Client: My starting design is this nanobody: QWQLVESGGGLVQAGGSLRLSCTASGFTGILLAAGWYRQTAGNEREWVAFIYIDDNTNYADSVKGRFTISRDNAKNTVYLQMNSLKPEDTAVYYCAAVLLLNGRKSWGQGTPVTVSS

Its target is the UPAR/Ly6 domain of mouse phospholipase A2 inhibitor and Ly6/PLAUR domain-containing protein: LTCEVCKGSGHTCSGKMKTCEDGKDACVVLVSESSTKGRKSVNTFKACMKYKDCYSGFVSTTMTPSDYMVSNAHCCQSDGCNSGSVPPPLN

Structure prediction before any mutation:
Amino acid sequence: LTCEVCKGSGHTCSGKMKTCEDGKDACVVLVSESSTKGRKSVNTFKACMKYKDCYSGFVSTTMTPSDYMVSNAHCCQSDGCNSGSVPPPLN
Amino acid sequence: QWQLVESGGGLVQAGGSLRLSCTASGFTGILLAAGWYRQTAGNEREWVAFIYIDDNTNYADSVKGRFTISRDNAKNTVYLQMNSLKPEDTAVYYCAAVLLLNGRKSWGQGTPVTVSS
């Protein structure tokens, strides 16, 4: 299995296609929007991972009274399937 | 099956240092956020420090400048370096993590820290 691997600011990132390590049978693309100390940031992350550890969908949490993080992720199991982006978690 | 495994707590004199560790053992996915809470007897659990997937950090006012949170993604480990410890830092320290797996906070068992004057 080959996946795009990158990390970047914004709603997408681009990186090299990499052959996944043994046991990593999925690709992921994750867009995360967070607010820390009142400052928002958006980051995109692409990687290989185990499919059983990968959740496709929206995740939200509050870590402190003033912080939050919301993410959207897509997990898939074909070569290069994580190329591109997912919709941002907040509208 | 994975679990959060904490280490590094103990007894230390005021002004001393401790380093807490929290490892998501058996997990190979993505750590969305992680950090530390602490609790004293008869009080609510309070947040101490957090680090997010983008490496942004936040600290409670009572520990700013003395505590530093960091992580090692290759080891799925989060560290809390506690310097210039005060008796009021005495508490049970709990690791918390939000994993991509389900988005819920997972908790460690807690590690006691005692700071003597």

How does it sit?

Consultant: CDR1 lies against target K50, D53, L30 and M69. CDR2 makes polar contacts with target K7, S34, N43 and D67, while CDR3 reaches target M49 and T61. All three loops meet target M63. Numbering is sequential along each chain. Every structure and outcome here is computed, not measured.

Client: What do Y52->F and I53->L in CDR2 do, with L100->M in CDR3?

Consultant: Predicted affinity increases, making this design the baseline. Position 52 gives up its hydrogen bond to target D67 but adds contact with target S34, Y68 and M69. Binder L53 gains a backbone hydrogen bond to target K7, and M100 reaches beyond target M49 to C54 and Y55. Broader packing plausibly outweighs the lost hydroxyl.

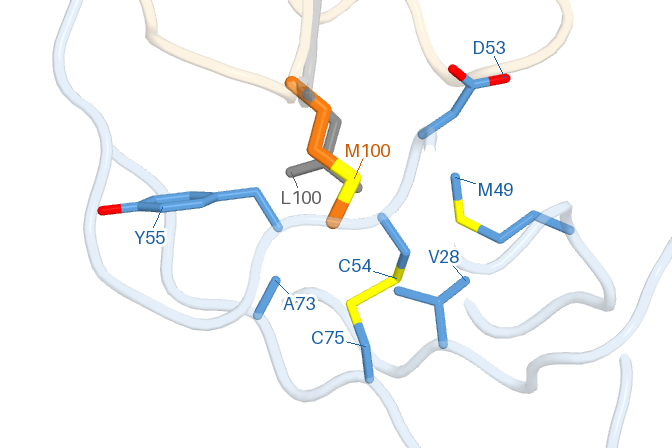
L100->M near target M49, C54 and Y55, with the old side chain gray, the new orange and target residues blue. Throughout, dashed lines are the polar contacts of just the one model drawn; the discussion ignores those that don't recur across predictions.

Client: And T28->S in CDR1 with F52->D?

Consultant: That design is a poorer predicted binder. The pose shifts, and position 28 leaves target K50 and D53 for K24. Binder D52 hydrogen-bonds to target S34 and T36, which probably cannot replace the ring's packing.

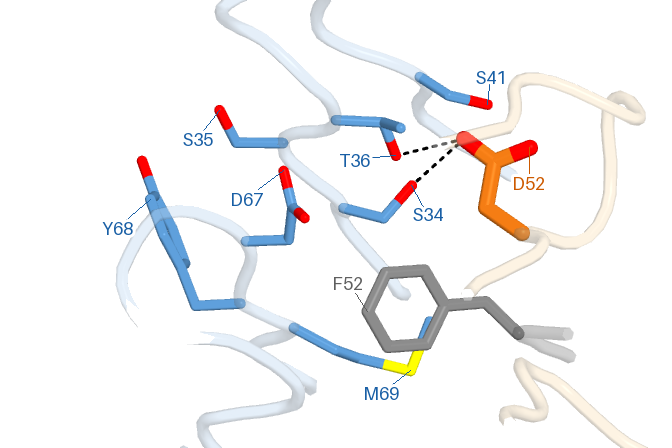
F52->D beside target S34, T36 and D67.

Client: What about F50->K in CDR2?

Consultant: Predicted affinity is essentially unchanged, so F50 stays. Lysine keeps the ring's neighbors and adds a salt bridge to target D67, but binder K105 loses target T62 and M63, perhaps cancelling the gain.

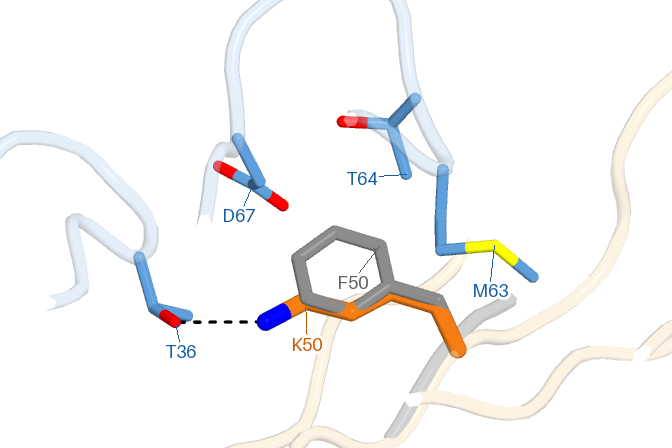
F50->K among target T36, M63, T64 and D67.

Client: Suppose F52->D comes with L53->F and L99->S?

Consultant: The combination is computed to be unfavorable. Aspartate again trades broad packing for hydrogen bonds. Position 53 exchanges target K7 and M69 for F45, and binder D55 loses its salt bridge to that lysine. Position 99 makes no lasting contact either way.

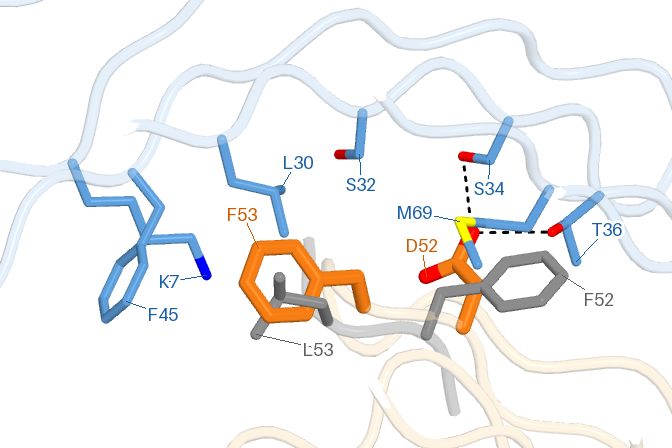
F52->D and L53->F with target K7, S34, F45 and M69.

Client: How do M100->F and N102->F fare in CDR3?

Consultant: Predicted affinity decreases. Binder F100 keeps methionine's partners and adds target L30 and A73, while F102 finds no stable partner and binder I30 loses target F45. The contacts do not clearly explain the decline.

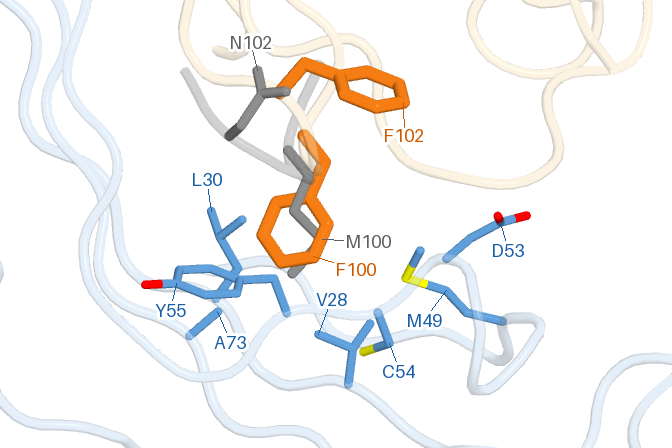
M100->F and N102->F with target L30, M49, Y55 and A73.

Client: And simply reverting, M100->L?

Consultant: By the model, that design is less likely to bind. Leucine touches target L30 and M49 but misses C54 and Y55. This isolated change supports keeping methionine, whose flexible, unbranched chain may fit better.

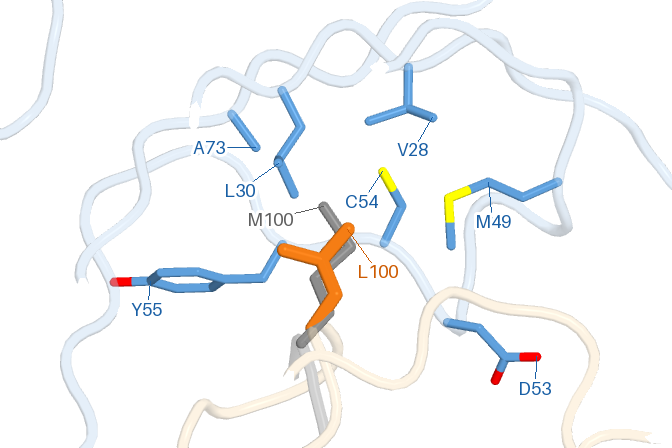
M100->L near target L30, M49, C54 and Y55.

Client: What happens with N56->Y in CDR2, plus V98->N and L101->V in CDR3?

Consultant: Predicted affinity decreases sharply. In the baseline, N56 contacts target T36 and hydrogen-bonds to S41, V98 rests against target T61, and L101 grazes target Y55. The variant cannot be placed reliably, so its contacts are unknown and no single change can be blamed.

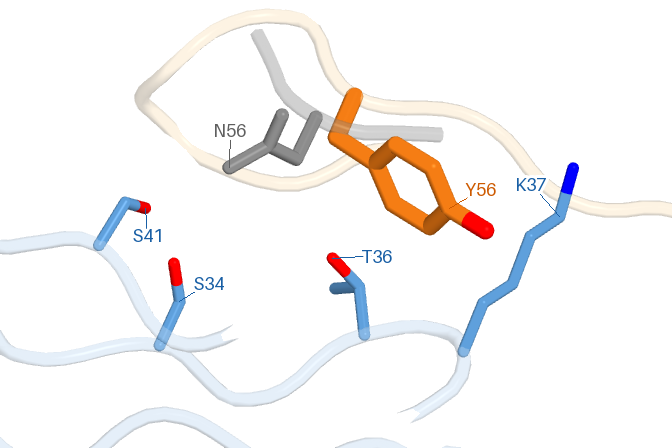
N56->Y with target S34, T36, K37 and S41.

Client: How about N58->Q in CDR2?

Consultant: It makes a poorer predicted binder. Both amides touch target K37, but glutamine loses the hydrogen bond to target D67. Its extra methylene probably misplaces the amide.

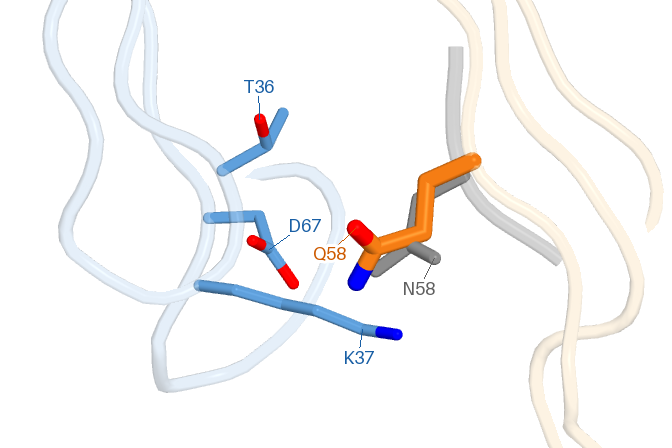
N58->Q beside target T36, K37 and D67.

Client: What of D54->G in CDR2 with G103->L in CDR3?

Consultant: The pair is computed to be unfavorable. Glycine gives up aspartate's hydrogen bonds to target S34, S41 and N43. Binder L103 gains target Y55, apparently too little compensation, though either change could contribute.

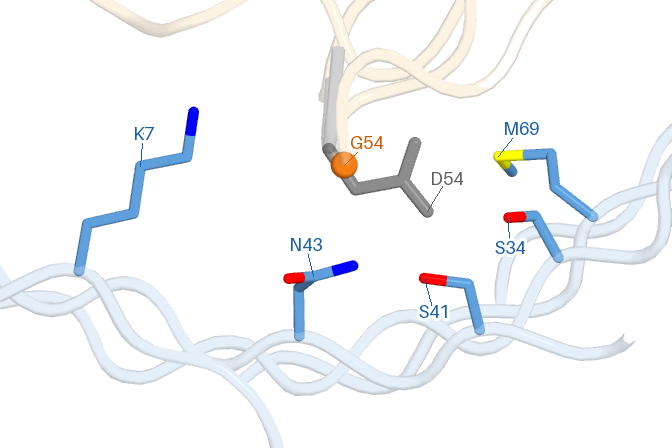
D54->G near target S34, S41 and N43.

Client: And I30->F in CDR1, together with F52->D and V98->I?

Consultant: The model rates this design less likely to bind. Binder F30 keeps target F45 and swaps M49 for A47, while I98 adds target M63 and M69. The pose shifts, and position 52 again loses its packing. Every design carrying that aspartate has declined, possibly also because it puts negative charge near target D67, but none isolates it.

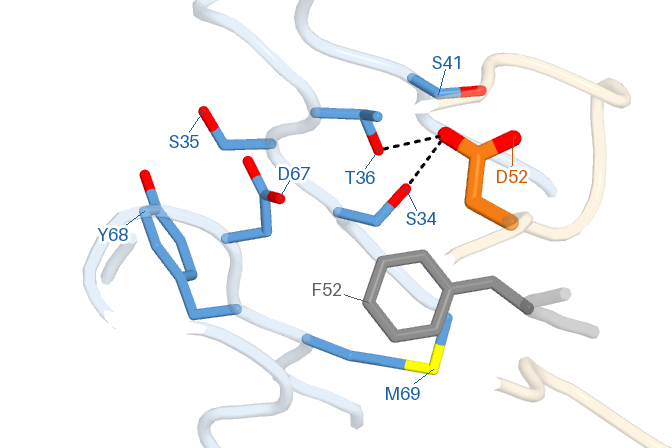
F52->D with target S34, T36, Y68 and M69.

Client: What do F50->T and D54->Y do?

Consultant: Predicted affinity decreases. The smaller threonine retains target M63 but loses T36, T64 and D67. Tyrosine hydrogen-bonds to the backbone of target T44 in place of aspartate's network with S34, S41 and N43. Either loss could matter.

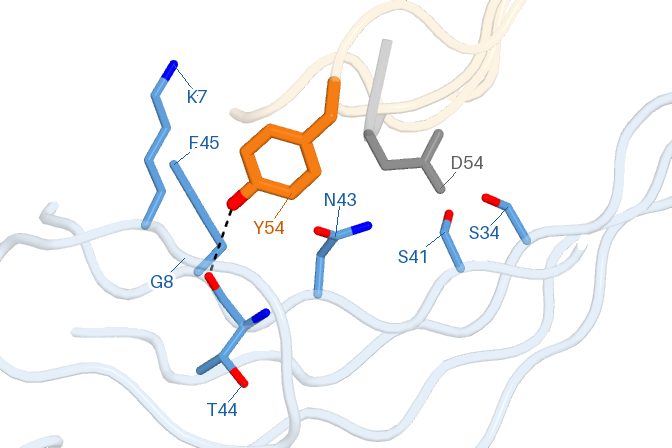
D54->Y among target K7, S34, N43 and T44.

Client: What about I30->F with N102->G?

Consultant: This is a far better predicted binder and becomes the baseline. Where isoleucine touched target F45 and M49, the ring also reaches target V28, L30 and A47. Binder T28 gains a hydrogen bond to the backbone of target K50, while position 102 still only brushes target V59. Filling the hydrophobic patch is the likeliest explanation, although glycine may help CDR3 settle. The same ring covered less in the earlier, poorer combination, so context seems to matter.

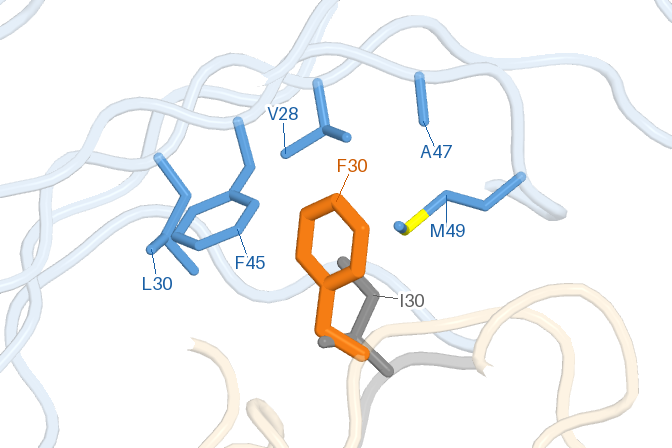
I30->F against target V28, L30, F45, A47 and M49.

Client: And T28->S alone?

Consultant: Predicted affinity holds about level, and T28 stays. Serine loses contact with target K24 but preserves the hydrogen bonds to target K50 and D53, suggesting that the hydroxyl matters more than the methyl.

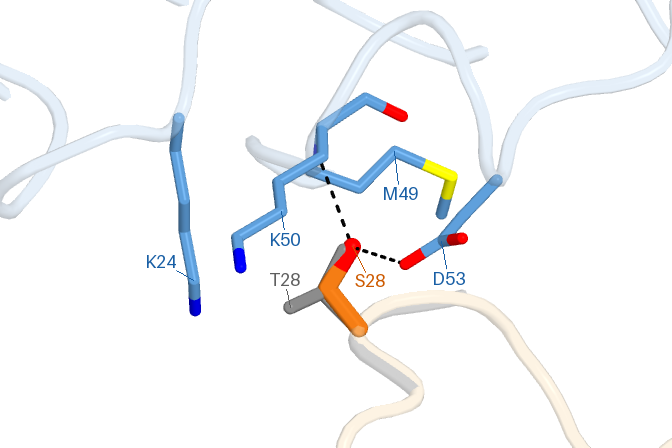
T28->S beside target K24, K50 and D53.

Client: How does A33->R in CDR1 do?

Consultant: It is computed to be slightly favorable and joins the baseline. Arginine keeps alanine's contact with target M63 and reaches far enough to hydrogen-bond to T61. Binder W47 and F50 lose target T64, which may limit the gain.

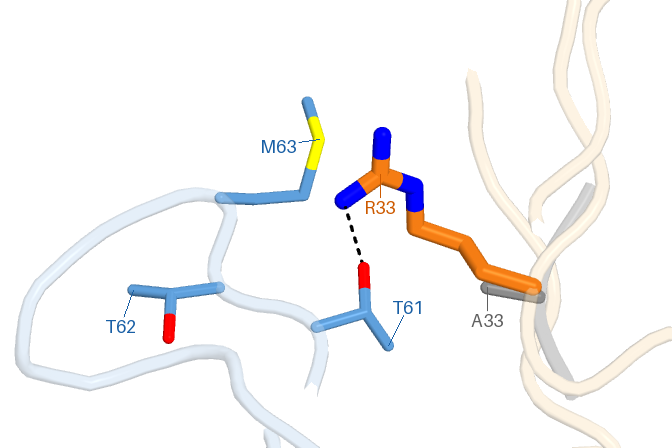
A33->R near target T61, T62 and M63.

Client: Which design comes out best overall?

Consultant: The one carrying I30->F, A33->R, Y52->F, I53->L, L100->M and N102->G. It has a confidently modelled interface and is a far better predicted binder than the start: QWQLVESGGGLVQAGGSLRLSCTASGFTGFLLRAGWYRQTAGNEREWVAFIFLDDNTNYADSVKGRFTISRDNAKNTVYLQMNSLKPEDTAVYYCAAVLMLGGRKSWGQGTPVTVSS

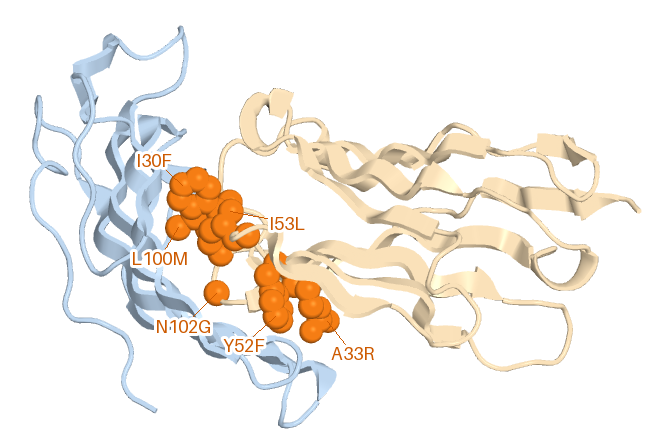
The final complex, with the target pale blue, the binder pale orange and side chains that differ from the start as orange spheres.

Client: So what does this target want from a binder?

Consultant: The predictions favor hydrophobic packing bordered by short polar side chains. That means phenylalanine at binder position 30 for the patch around target F45, phenylalanine at 52 and leucine at 53 against target M69, and methionine at 100 against target M49 and C54. Of these, only methionine is supported by an isolated change.

Around the edge, they favor a hydroxyl at binder position 28 for target D53, aspartate at 54 for target S34, asparagine at 58 for target D67 and, modestly, arginine at 33 for target T61. They disfavor glutamine at 58 and leucine at 100, along with combinations that put aspartate at 52, replace it at 54, put phenylalanine at both 100 and 102, or join N56->Y, V98->N and L101->V.